Student: The target is a PemK/MazF family toxin from an Actinomycetes type II toxin-antitoxin system: MTVTVKRGEIWRACVPYNEDPANGKERFVVVLGASPQGREEDEVVLVAPITSFGDGGRCRNGDVPILNWRNVTGLNKASWIRARRVWGANPNALVGSSPAGSVETGTMDQVLATIAEFF

The starting design is a 93-residue minibinder: MKTVVEAFRDVINLILSKELYTKEDYKKIKKGFKELLEAVEEYLKNNPDLTEEEKKILKDFKEFLKEVIKSEYNPSKAFSFFRSIEELRKILQ

How does it sit?

Tutor: The structures are models, so every binding effect is computed rather than measured. The binder's first and fourth helices cover the target's Leu112, Ile115, Phe118 and Phe119, with the fourth also reaching Val44 and Leu46. A binder loop pairs its backbone with the target's Ala34.

Student: The first design combines p.Asn13His, p.Phe79Ile and p.Leu92Phe. Asn13 grazes the target's Ala116, Phe79 rests on Val44 and Leu46, and Leu92 on Phe119. How does it compare?

Tutor: Its predicted affinity falls far short of the start. His13 and Ile79 retain their partners, but Phe92 loses Phe119, and the binder's loop loses contacts with Arg7, Gly33 and Ala34. The fit may be disturbed, though no single mutation can be blamed.

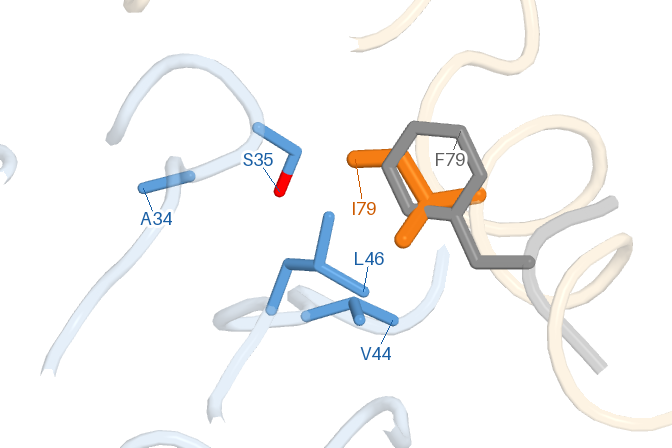
Position 79 with p.Phe79Ile, old side chain gray and new orange, beside the target's Val44 and Leu46 in blue. Here and below, any dashes link polar atoms that lie close in one sampled model; a bond that most other predictions lack is treated as absent in the text.

Student: Binder Phe8 leans on the target's Phe119, and Arg9 hydrogen-bonds to its backbone. What is the net effect of p.Phe8Asp with p.Arg9Phe?

Tutor: A predicted loss. Asp8 hardly reaches Phe119, and Phe9 finds no steady partner. A short, charged aspartate probably covers an aromatic ring poorly.

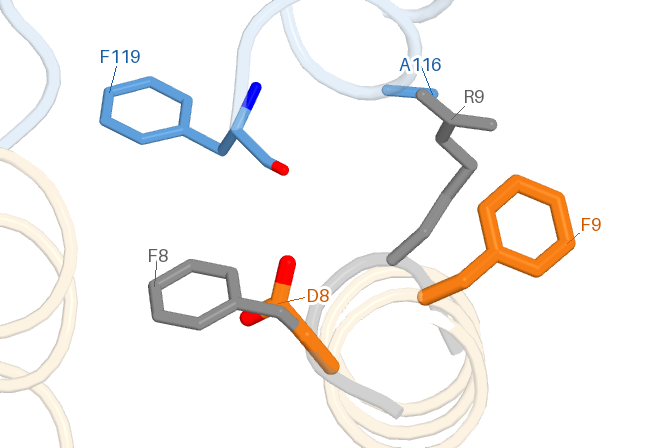
Mutations p.Phe8Asp and p.Arg9Phe near the target's Ala116 and Phe119.

Student: Are p.Arg9Lys and p.Lys18Phe worth keeping? Arg9 has that bond to Phe119, and Lys18's backbone bonds to the target's Arg7.

Tutor: Yes, predicted binding improves, making this the current lead. Lys9 lies against Phe119, Phe18 keeps the backbone bond, and binder Tyr73 gains contact with Asp42. Removing a positive charge near Arg7 may help, but neither mutation appears alone.

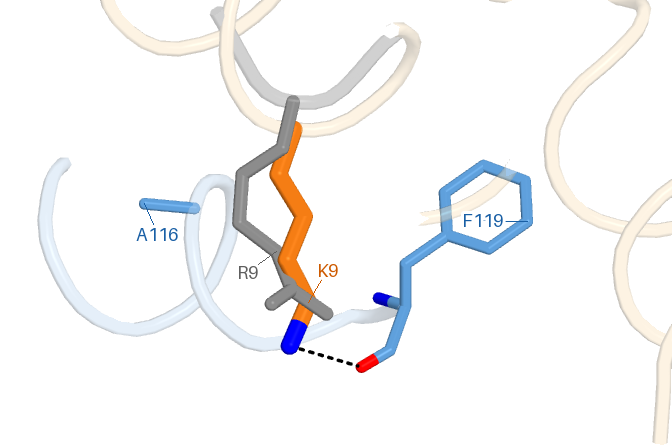
Mutation p.Arg9Lys near the target's Ala116 and Phe119.

Student: Should I worry about p.Leu20Trp, p.Pro75Leu and p.Glu86Tyr? Leu20 touches the target's Pro36, Pro75 meets Asp42 and Val44, and Glu86 grazes Phe118.

Tutor: Yes, binding is predicted to worsen. Trp20 spreads over Thr4 and Ala34 through Pro36, Leu75 trades Asp42 for Ser35, and Tyr86 settles on Phe118. These broader contacts don't explain the decline.

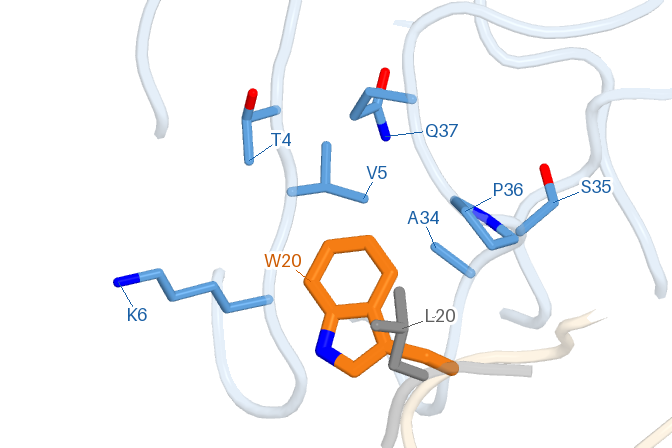
Mutation p.Leu20Trp beside the target's Thr4, Ala34, Ser35 and Pro36.

Student: Is p.Ser76Ala with p.Arg89His worth synthesizing for tighter binding? Ser76 touches the target's Val44, while Arg89 contacts Phe118 and Phe119 and bonds to Phe118's backbone.

Tutor: Probably not; predicted binding looks unchanged. Ala76 only skims the target, and His89 holds just Phe119. The arginine's hydrogen bond seems dispensable.

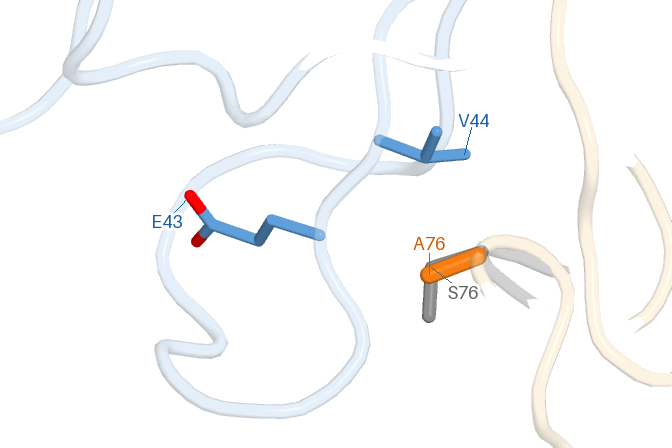
Mutation p.Ser76Ala near the target's Glu43 and Val44.

Student: How does binding shift with p.Phe8Gln, p.Glu19Gly and p.Tyr73Lys? Phe8 covers the target's Phe119, Glu19 lies against Arg7 and pairs with Ala34, and Tyr73 meets Arg39 and Asp42.

Tutor: Sharply downward, in the prediction. Lys73 forms a salt bridge with Asp42, but Gln8 scarcely reaches Phe119, and Gly19 keeps only the backbone pairing. Lost packing and a floppier loop plausibly outweigh the bridge.

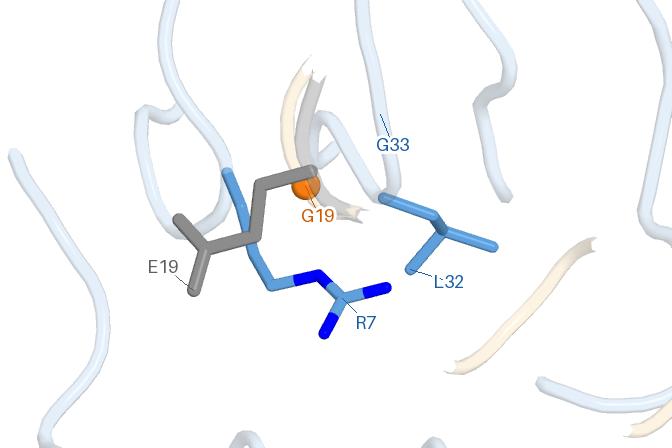
Mutation p.Glu19Gly near the target's Arg7, Leu32 and Gly33.

Student: How does p.Leu20Ile with p.Ser76Ala compare with the current lead? Leu20 rests on the target's Pro36, and Ser76 on Val44.

Tutor: Predicted affinity matches it closely. Both contacts survive, as suits such modest changes, and the current lead stays.

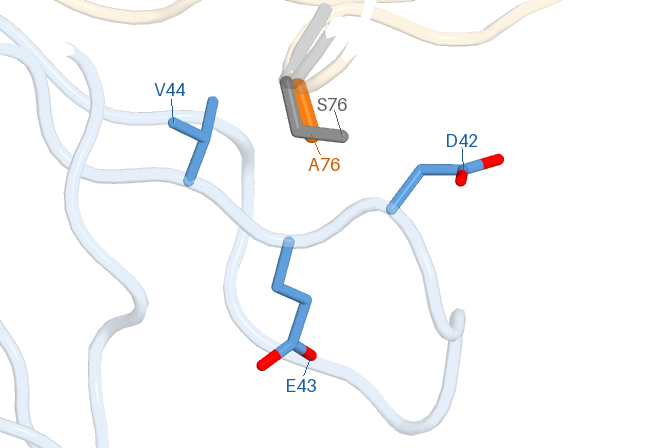
Mutation p.Ser76Ala beside the target's Asp42, Glu43 and Val44.

Student: What is the net effect of p.Lys9Arg, p.Tyr21Ile and p.Ser76Glu? Lys9 touches the target's Phe119 and Ser76 its Val44; Tyr21 covers Gly33, Ala34, Ser35 and Leu46.

Tutor: A large predicted loss. Arg9 regains its hydrogen bond and Glu76 still meets Val44, but Ile21 retains only the backbone pairing with Ala34. The broad ring is probably missed, and glutamate may be unwelcome near the target's acidic Asp42.

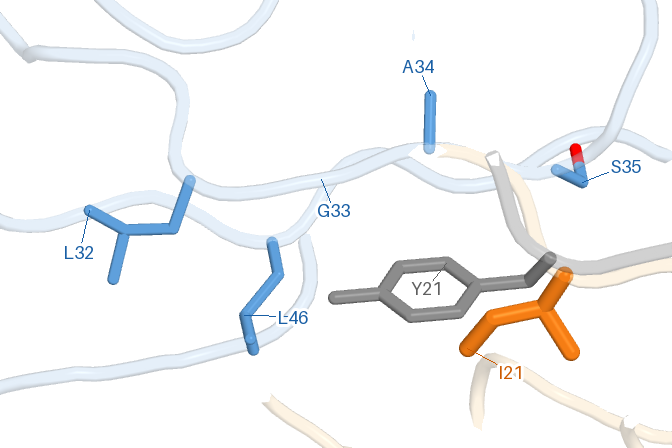
Mutation p.Tyr21Ile beside the target's Gly33, Ala34, Ser35 and Leu46.

Student: Would p.Ile12Leu, p.Leu16Ile and p.Phe18Leu be worth adopting? Ile12 touches the target's Ile115, Leu16 touches Leu112 and Ile115, and the backbones of Leu16 and Phe18 bond to Arg7.

Tutor: Not especially; computed binding barely changes. Those contacts persist, and Ile16 adds Ala116. This hydrophobic patch apparently accepts similarly sized aliphatic side chains.

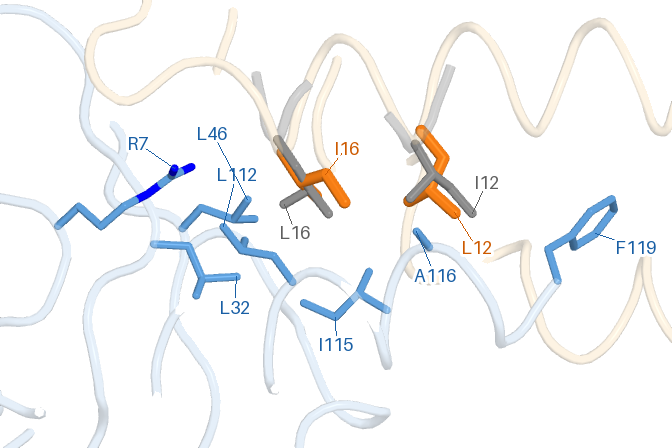
Mutations p.Leu16Ile and p.Ile12Leu against the target's Leu112, Ile115 and Ala116.

Student: Could p.Leu16Tyr, p.Glu86Leu and p.Arg89Leu hurt? Leu16 sits on that same patch, Glu86 brushes the target's Phe118, and Arg89 contacts Phe118 and Phe119.

Tutor: Yes, predicted binding is far worse. No reliable bound arrangement emerges, so there are no new contacts to read. Tyrosine may be too bulky where leucine and isoleucine fit, but the other mutations could contribute.

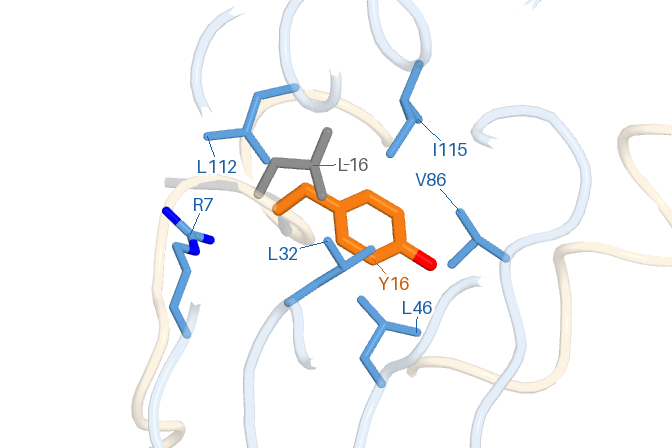
Mutation p.Leu16Tyr laid onto the earlier design's pose, near the target's Leu32, Leu112 and Ile115.

Student: Is a design with p.Leu20Ile, p.Phe79Met and p.Arg89His worth making? Leu20 touches the target's Pro36, Phe79 its Val44 and Leu46, and Arg89 its Phe118 and Phe119.

Tutor: Likely yes: predicted binding improves, and it becomes the current lead. Ile20 and Met79 keep their partners, and His89 keeps Phe119. Binder Tyr21 now reaches Val44, and Ser76 pairs its backbone with Asp42. The mutations at 20 and 89 each looked neutral alongside p.Ser76Ala, hinting that flexible methionine lets the surfaces settle together, though it is never tested alone.

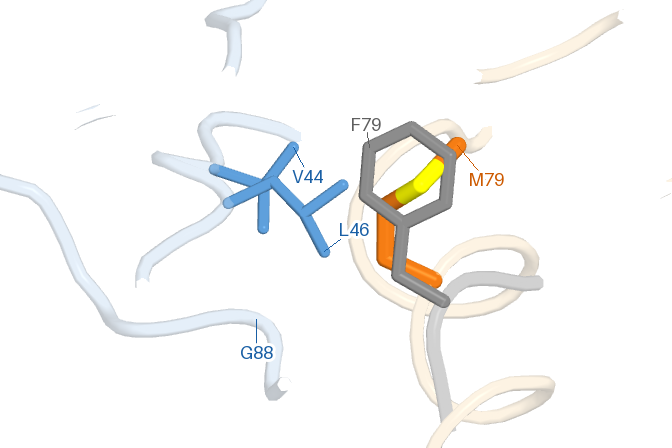
Mutation p.Phe79Met beside the target's Val44, Leu46 and Gly88.

Student: Does binding shift with p.Arg83Pro and p.Ser84Tyr? Binder Arg83 grazes the target's Trp87, and Ser84 has no steady partner.

Tutor: The prediction shows no real shift. Pro83 skims Val86 and Trp87, and Tyr84 remains unengaged. Both seem peripheral, although proline in a helix generally risks disrupting it.

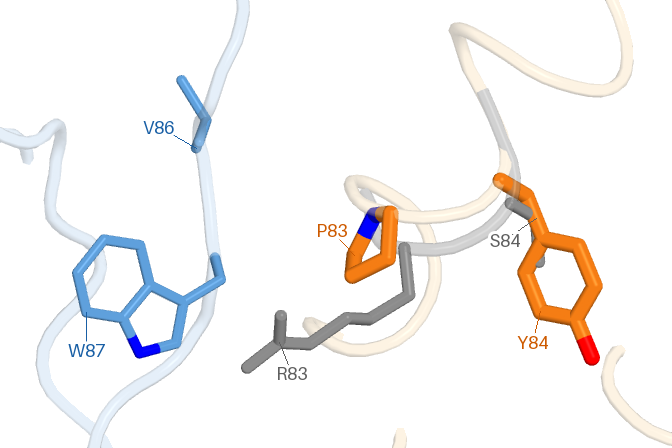
Mutations p.Arg83Pro and p.Ser84Tyr near the target's Val86 and Trp87.

Student: How do p.Ser76Ala, p.Arg83Pro and p.Ile85Met compare with the current lead? Ser76 pairs with the target's Asp42, Arg83 brushes Trp87, and Ile85 touches Phe118.

Tutor: They are predicted to match it closely. Ala76 touches Asp42 and Val44 without the backbone bond, Pro83 meets Trp87, and Met85 extends to Phe119. The added packing may simply offset the lost bond.

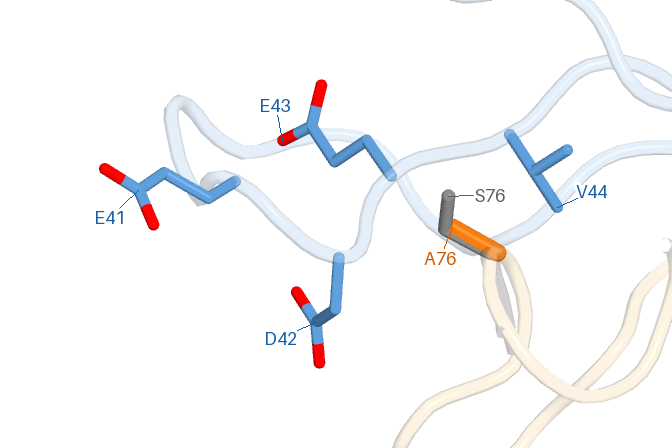
Mutation p.Ser76Ala beside the target's Glu41 through Val44.

Student: What is the net effect of p.Asn13Val, p.Phe18Leu and p.Glu86Gln? Asn13 grazes the target's Ala116, Phe18's backbone bonds to Arg7, and Glu86 grazes Phe118.

Tutor: Essentially none is predicted, although Gln86 bonds to the backbone of the target's Arg84 and rests on Phe118. Val13 stays marginal, and Leu18 keeps the backbone bond, which evidently needs no ring.

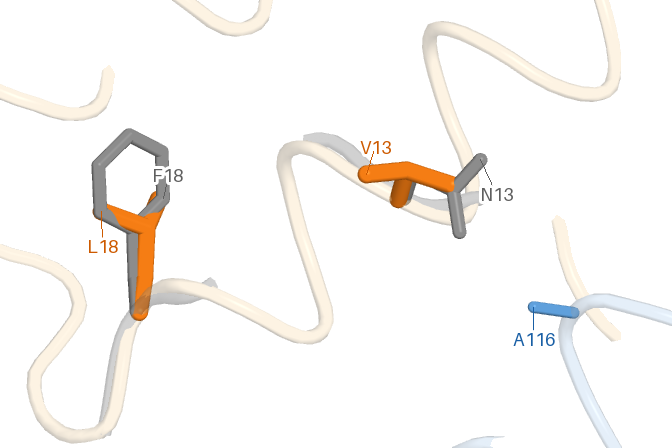
Mutations p.Phe18Leu and p.Asn13Val, with the target's Ala116.

Student: Are p.Asn13Trp, p.Lys23Asp and p.Phe82Met worth keeping? Asn13 brushes the target's Ala116, Lys23 has no steady partner, and Phe82 covers Leu46 and Val86.

Tutor: No, predicted binding declines steeply, and the model finds no dependable way to seat the binder. Losing the ring at 82 or crowding position 13 could be responsible, but the effects can't be separated.

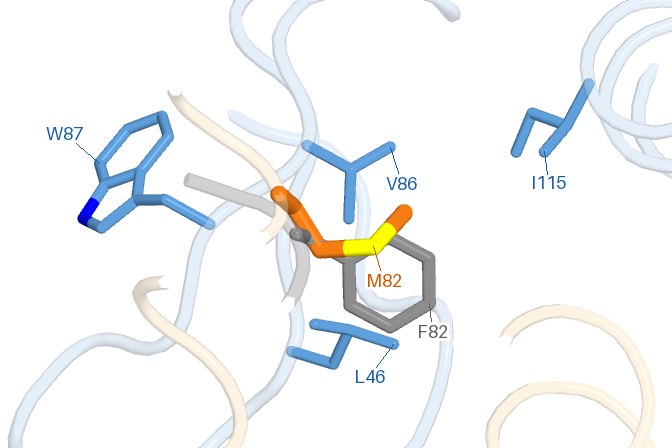
Mutation p.Phe82Met near the target's Leu46, Val86, Trp87 and Ile115.

Student: Should I worry about p.Lys23Leu with p.Leu92Met? Lys23 makes no lasting contact, and Leu92 touches the target's Phe119.

Tutor: No, they seem to leave predicted binding alone. Leu23 stays unengaged and Met92 only skims Phe119, suggesting this edge contact contributes little.

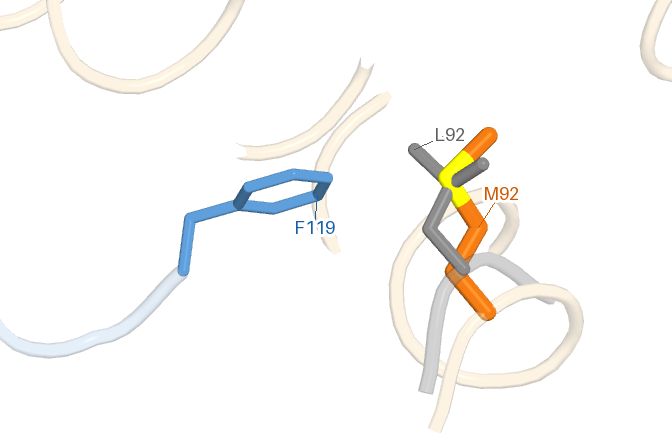
Mutation p.Leu92Met near the target's Phe119.

Student: Which design is best overall?

Tutor: The current lead, carrying p.Arg9Lys, p.Lys18Phe, p.Leu20Ile, p.Phe79Met and p.Arg89His. It is predicted to bind far better than the start, with a confidently modelled interface: MKTVVEAFKDVINLILSFEIYTKEDYKKIKKGFKELLEAVEEYLKNNPDLTEEEKKILKDFKEFLKEVIKSEYNPSKAMSFFRSIEELHKILQ

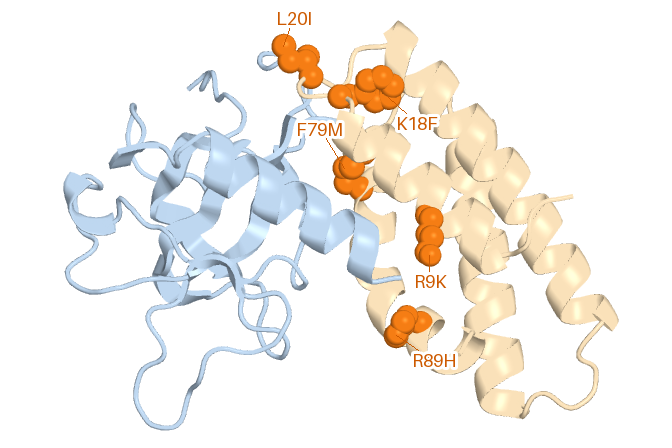
The final complex, target pale blue and binder pale orange, with side chains that differ from the start as orange spheres.

Student: So what does this target want from a binder?

Tutor: The predictions favor hydrophobic coverage anchored by backbone hydrogen bonds. Binder Phe8 and Ile85, joined by Lys9 and His89, cover the target's Phe118 and Phe119. Leucine or isoleucine at 12 and 16 suits the patch around Ile115. The binder's loop bonds to Arg7 and Ala34, with a hydrophobic residue at 18, Glu19 against Arg7, leucine or isoleucine at 20, and Tyr21 spread across the strand. Met79 and Phe82 cover Val44, Leu46 and Val86, with a small residue at 76.

They disfavor designs with polar residues at 8, bulky rings at 13, 16 or 20, glycine at 19, glutamate at 76, or no ring at 21 or 82. Each warning comes from combined mutations, so it remains an inference. Extra contacts at the rim alone bring no predicted gain.